Researcher: The target is a pentatricopeptide repeat-containing protein from Solanaceae.

Target sequence: MALKMESSLEPHVEGFYALLESLMKFNLTRLALEVFYLMKLRGCDPDKLTFKLLINGLESNEETNLSAFVRQEAEKYYGQSLDFLDETEEEVPRLKPMY

Starting binder: NKKEKEKIKMYRILWRIAGELVKAHVKKKGLLKKYKEIKKQFEKLDKLDKIIPKSVKEAKKISKKIIKILEKIVKIAPNPGVKILIFLLKDLNN

The predicted pose of the binder on its target:
């Protein structure tokens, strides 16, 4: 009971992330952007993992203009470098983790 | 008023996402042909998720029906995103 009620403290970021993952699995990238706007409406700020999922998914689906828009939004939170996006270079194991 | 319009907008976004995610999920796995119950529930969802509610009270009533439909679908064919949508819709109904 109490653990379920704790979902009101920032539970929506993790839930939104899981929803975004499901949408990206089916290449529903435009709907993933609607989840992004829904996060704003609920006062949930996207974290780095959420921006990374959105940007990577949009770019994988060649949504270059939308990816650029989301990158601009991420820059408002984390600065223009967006270093956390390079942490997905898991295909190059010698890269050090960014924690 | 502005707060009521924002809440109605959240319902409409969640319903649209639910409709499209369920459609992709059930079509990709061939569930409409395999399970008559999923076809039945998907057709109900398709009718409800396009309604434009005139008030938060109406949106809550429609959303309760949508939640029940999603619960029946996810019981037969689990989907993490659909489970999260059920949670979000229940939370919004508070």
């Amino acid at each position: 009971m109490a653990l379920k009620m704790e979902s009101s403290l920032e539970p929506h970021v993790e839930g939104f992330y899981a929803l975004l993952e499901s949408l990206m699995k089916f290449n529903l990238t435009r709907l993933a952007l609607e989840v992004f706007y829904l996060m704003k409406l609920r006062g949930c700020d996207p974290d780095k993992l959420t921006f990374k999922l959105l940007i990577n998914g949009l770019e994988s689906n060649e949504e270059t203009n939308l990816s650029a828009f989301v990158r601009q939004e991420a820059e408002k939170y984390y600065g223009q470098s967006l270093d956390f996006l390079d942490e997905t270079e898991e295909e190059v194991p010698r890269l050090k983790p960014m924690y | 008023n502005k707060k009521e319009k924002e809440k109605i907008k959240m319902y409409r976004i969640l319903w649209r996402i639910a409709g499209e995610l369920v459609k992709a999920h059930v079509k990709k796995k061939g569930l409409l042909k395999k399970y008559k119950e999923i076809k039945k529930q998907f057709e109900k969802l398709d009718k409800l998720d396009k309604i434009i509610p005139k008030s938060v009270k109406e949106a809550k009533k429609i959303s309760k029906k949508i939640i029940k439909i999603l619960e029946k679908i996810v019981k037969i064919a689990p989907n993490p995103g659909v489970k999260i949508l059920i949670f979000l819709l229940k939370d919004l109904n508070n």

Modeller: Every structure and binding outcome here is computed rather than measured.

Researcher: The first step is H to N at binder position 25, which rests against target F26. Does it bind worse than the start?

Modeller: No, predicted binding is about the same. Asparagine also meets F26, so the histidine ring seems dispensable. The start remains the current lead.

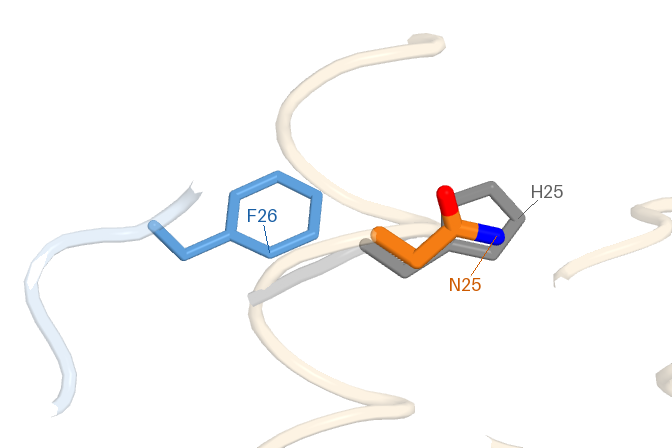
H to N at position 25 beside target F26, with the old side chain gray, the new orange and target residues blue. Dashes in these pictures mark polar contacts in a single prediction; the text follows the consensus of the predictions, so the two can differ.

Researcher: Assess whether A to T at position 24, also against target F26, damages binding.

Modeller: It does; predicted binding suffers badly. Threonine only grazes target F26 and L28. Its branching next to the backbone may suit this helical site poorly.

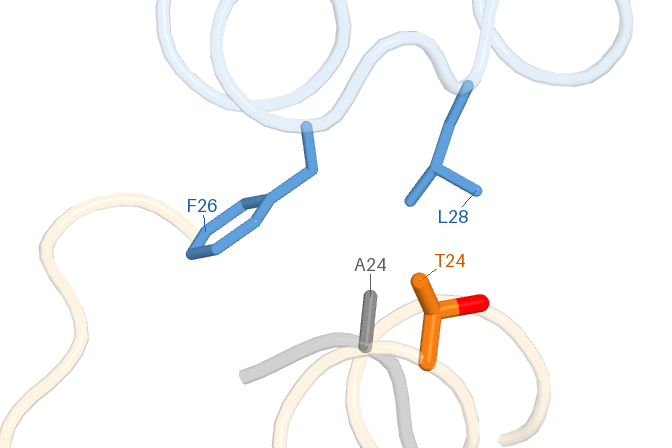
A to T at position 24, with target F26 and L28.

Researcher: Next come K to M at position 9, which has no steady contact, and K to E at 28, which touches target F26. Which binds more strongly, variant or current lead?

Modeller: The variant is predicted stronger and becomes the current lead. Binder M9 brushes target L41, while E28 keeps target F26 and forms a salt bridge with target K25. Pairing opposite charges plausibly helps, though neither mutation is isolated.

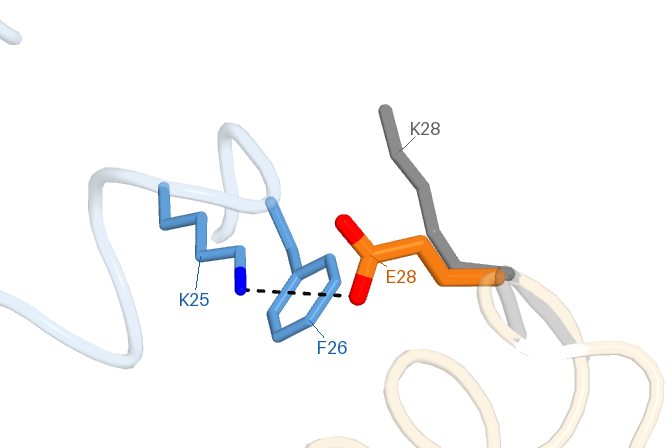
K to E at position 28, with target K25 and F26.

Researcher: My colleague thinks L to Y at position 21, which contacts target S22, L23 and F26, weakens binding. Is that true?

Modeller: Yes, the prediction agrees. Tyrosine keeps those contacts, but binder G81 loses its backbone hydrogen bond to target S22. The larger ring may displace the neighbouring helix.

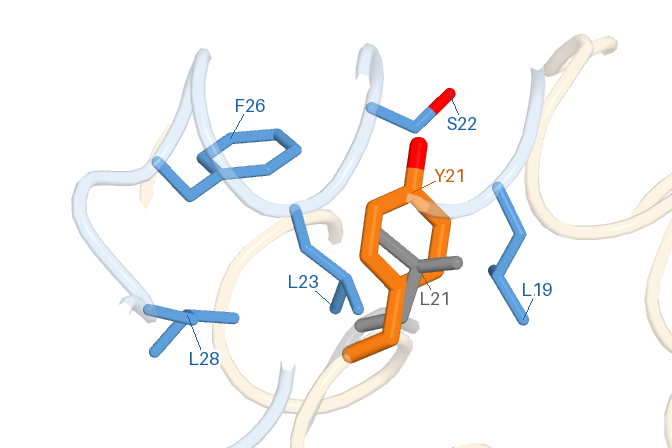
L to Y at position 21, with target S22, L23 and F26.

Researcher: Take M to V at position 10, against target L38 and L41, with G to M at 81, whose backbone bonds to target S22. Is binding worse?

Modeller: Yes, it is predicted to be far worse, with no reliable binding arrangement. Methionine may not fit where glycine approaches the target, but either mutation could be responsible.

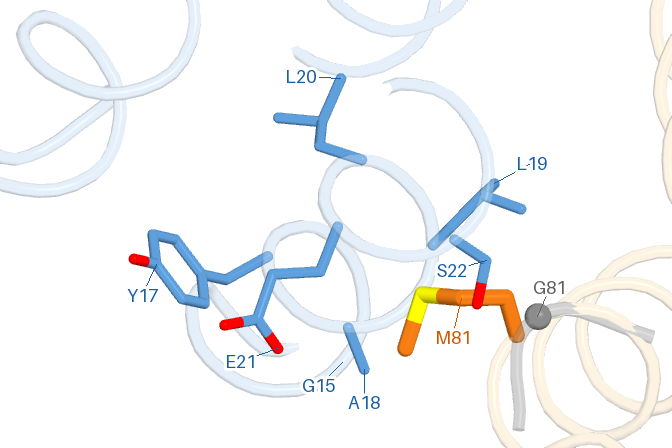
G to M at position 81, overlaid on the earlier pose near target A18, L19 and S22.

Researcher: Does M to A at position 10 with L to P at 21 damage binding? The old residues touch target L38 and L41, and S22, L23 and F26, respectively.

Modeller: It does; modelled binding suffers severely, and the binder's placement is uncertain. Proline probably disrupts the first helix, and alanine offers less packing surface, but their effects cannot be separated.

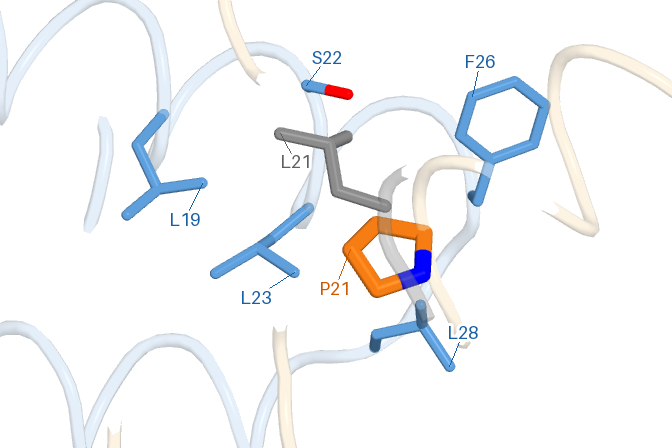
L to P at position 21, with target S22, L23 and F26.

Researcher: Rank M to D at position 10, on target L38 and L41, against the current lead.

Modeller: The current lead is predicted to bind more strongly. Aspartate hardly reaches either leucine, and a short, charged side chain likely suits this greasy patch poorly.

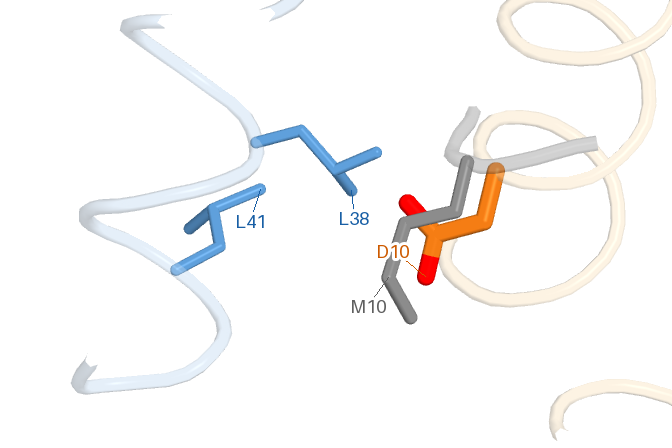
M to D at position 10, with target L38 and L41.

Researcher: My colleague expects poorer binding from I to A at position 84, which lies on target G15 and L19. Do you agree?

Modeller: No, predicted binding is stronger, making this the current lead. Alanine keeps both contacts and adds target A18, while binder D91 and L92 gain packing against target H12 and R42, respectively. A smaller side chain may let the fourth helix settle closer.

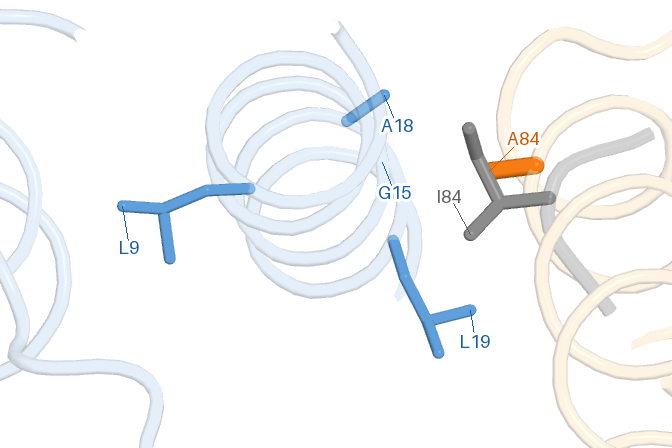
I to A at position 84, with target G15, A18 and L19.

Researcher: Is binding worse after M to R at position 10, now against target L38, L41 and R42, plus N to I at loop position 79, which skims target S22 and F26?

Modeller: Yes, it is predicted to be worse. Arginine only grazes L41, isoleucine has no steady partner, and binder R16 loses its salt bridge to target E34. Positive charge near target R42 may be unfavorable, though the loop mutation could contribute.

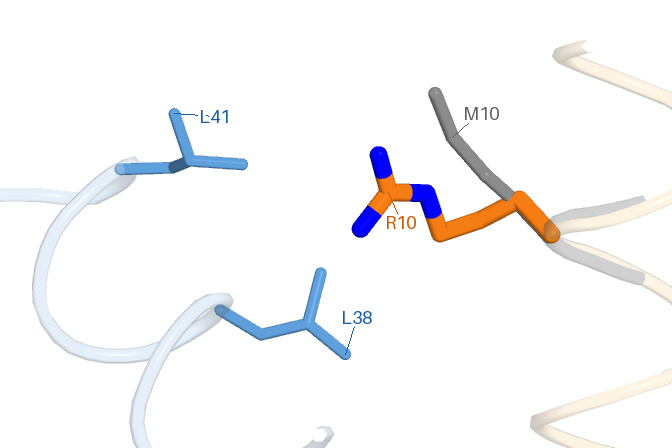
M to R at position 10, with target L38 and L41.

Researcher: Assess whether M to F at position 9, now touching target Y37, harms binding.

Modeller: It doesn't; computed binding is stable. Phenylalanine lies against target L41 instead, apparently trading one hydrophobic contact for another. The current lead stays.

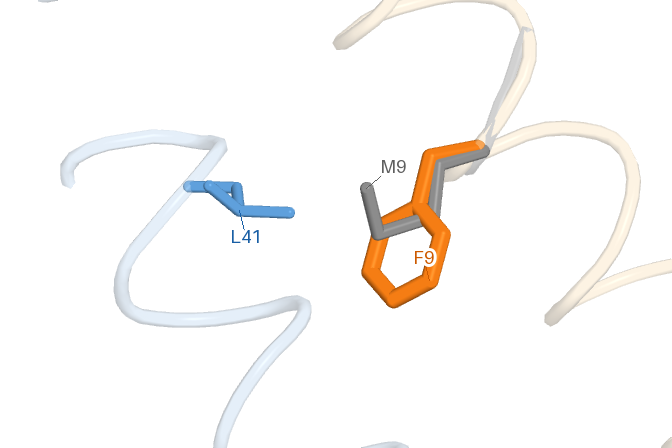
M to F at position 9, with target L41.

Researcher: This step pairs M to I at position 9, on target Y37, with E to M at 28, on target K25 and F26. How does it rank?

Modeller: It looks equivalent to the current lead in the predictions and is not kept. Isoleucine brushes target Y37 and L41; methionine retains F26 without the salt bridge. That bridge seems not to be essential.

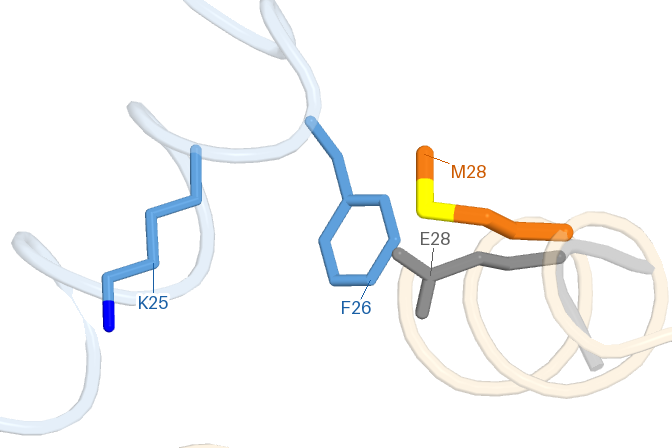
E to M at position 28, with target K25 and F26.

Researcher: Is my colleague right that F to M at position 87, against target P11, weakens binding?

Modeller: No, predicted binding is comparable, and the current lead stands. Methionine makes no lasting contact, suggesting that the ring contributes little.

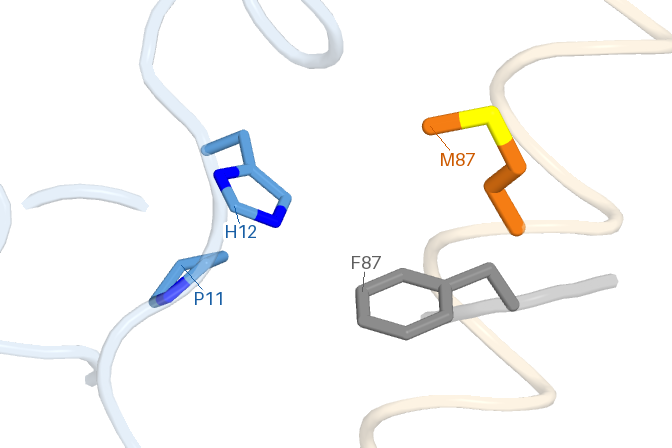
F to M at position 87, with target P11 and H12.

Researcher: Is the binder worse after I to K at position 17, which sits among target L19, L23 and L31?

Modeller: Yes, predicted binding is far worse, and no dependable pose emerges. Burying a charge among three leucines is probably costly, since they cannot replace the water it sheds.

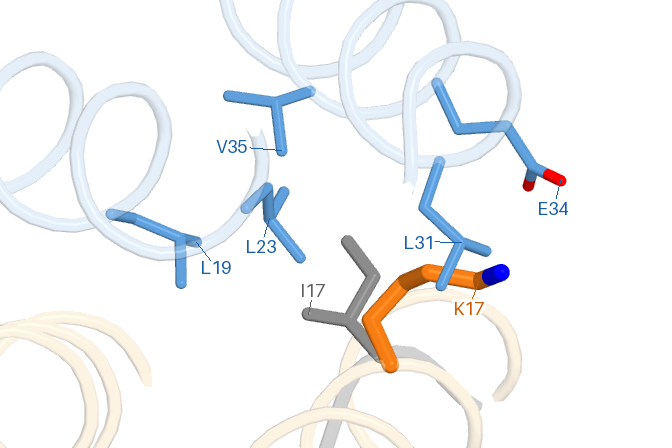
I to K at position 17, overlaid on the earlier pose near target L19, L23 and L31.

Researcher: Consider A to K at position 24, on target F26, with K to F at loop position 33, which has no steady contact. Do they damage binding?

Modeller: They don't; modelled binding holds steady, and neither is kept. Lysine lies along target F26 and L28, while binder F33 finds no partner. Unlike threonine, lysine is unbranched and comfortable in helices, so shape may matter more than size here.

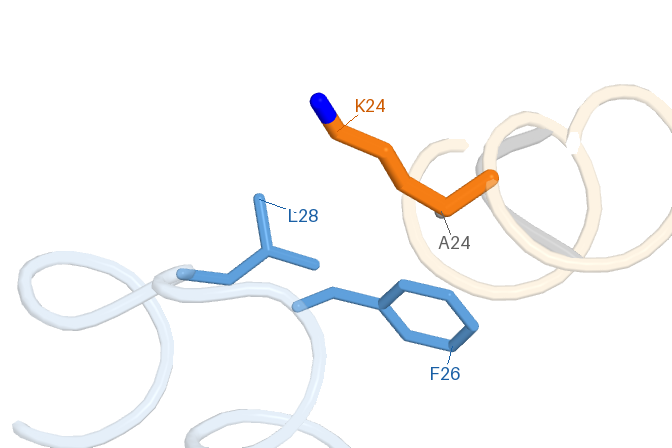
A to K at position 24, with target F26 and L28.

Researcher: Rank M to Q at position 10, against target L38, L41 and R42. Is the variant or the current lead stronger?

Modeller: Neither; they are predicted to be equivalent, so methionine stays. Glutamine keeps those partners. Being uncharged and similar in length to methionine may let it fit where aspartate does not.

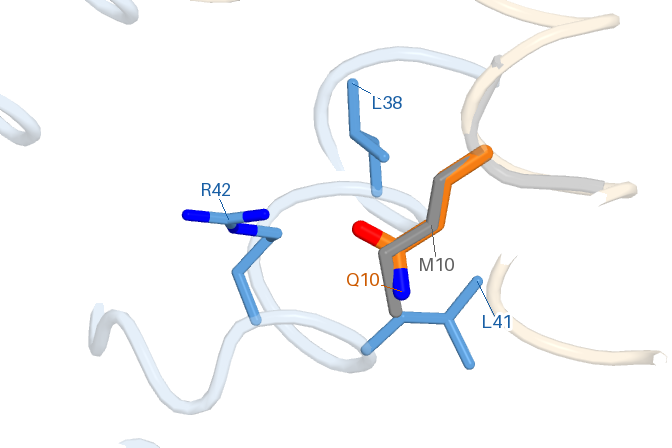
M to Q at position 10, with target L38, L41 and R42.

Researcher: Next are H to I at position 25, now just grazing target F26, and L to Q at 92, on target R42. My colleague suspects weaker binding. Your opinion?

Modeller: Predicted binding is comparable, leaving the current lead in place. Isoleucine rests on F26 and glutamine hydrogen-bonds to R42, but binder E28 loses its salt bridge. The gains and losses may cancel.

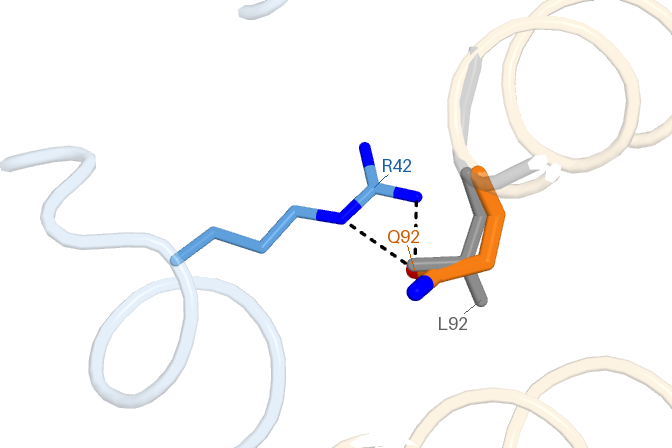
L to Q at position 92, with target R42.

Researcher: Does I to A at position 17, amid target L19, L23 and L31, make a worse binder?

Modeller: No, it is predicted to bind better and becomes the current lead. Alanine keeps only L31, but binder E6, I13 and R16 gain contacts with target L41, V35 and L31, respectively. Removing bulk without adding charge may seat the first helix better.

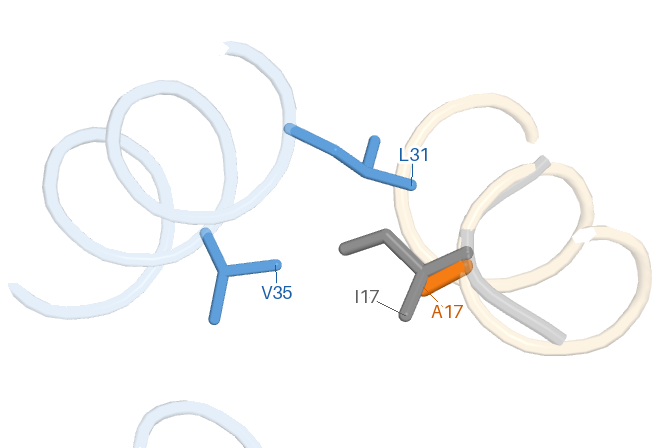
I to A at position 17, with target L31 and V35.

Researcher: Assess whether E to A at position 28, which pairs with target K25 and touches F26, damages binding.

Modeller: It doesn't; predicted binding is stable, and glutamate stays. Alanine loses the bridge and scarcely meets F26. Perhaps any earlier benefit here comes more from removing lysine than from adding glutamate.

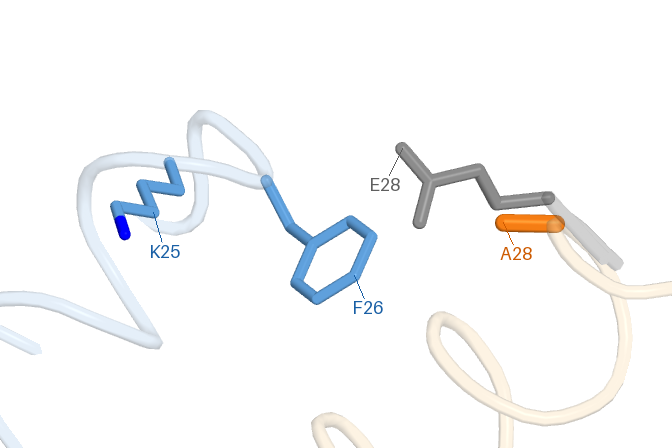
E to A at position 28, with target K25 and F26.

Researcher: Rank I to Y at position 13, which contacts target E34, V35 and L38, against the current lead.

Modeller: The current lead has the stronger predicted binding. Tyrosine swaps target V35 for Y37, and binder M9 loses its own contact with Y37. The ring may be too bulky for isoleucine's place.

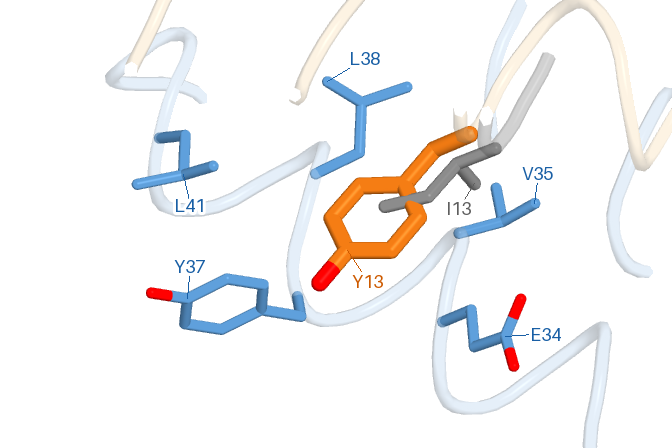
I to Y at position 13, with target E34, V35, Y37 and L38.

Researcher: Which design is best overall?

Modeller: The one carrying K to M at position 9, K to E at 28, and I to A at both 17 and 84. It is predicted to bind far better than the start.

Final binder: NKKEKEKIMMYRILWRAAGELVKAHVKEKGLLKKYKEIKKQFEKLDKLDKIIPKSVKEAKKISKKIIKILEKIVKIAPNPGVKALIFLLKDLNN

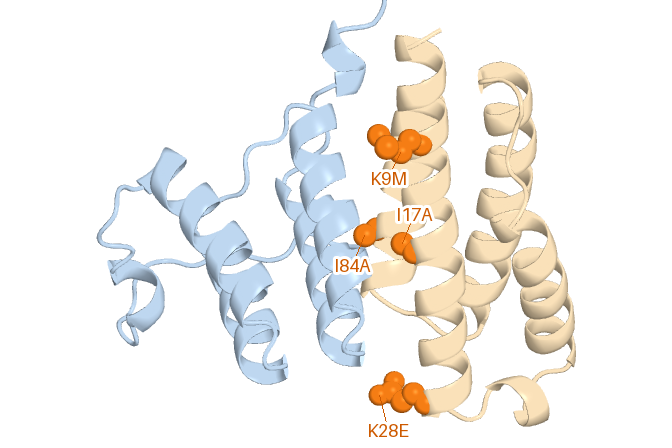
The final complex, with the target pale blue, the binder pale orange and side chains changed from the start as orange spheres.

Researcher: What does this target want from a binder?

Modeller: The predictions favor two helices fitting closely against a largely hydrophobic surface. On the binder's first helix, they favor a long, uncharged side chain at 10 against target L38 and L41, isoleucine at 13 by target V35, alanine at 17 by target L31, and leucine at 21 and an unbranched residue at 24 on target F26. On the fourth, they favor alanine at 84 against target G15, A18 and L19, with binder G81 bonding to target S22.

Binder positions 9, 25, 28, 87 and 92 appear more tolerant. The predictions argue against charge at 10 or 17, tyrosine at 13 or 21, and threonine at 24. Proline at 21 and methionine at 81 also look risky, though each appears only alongside another mutation.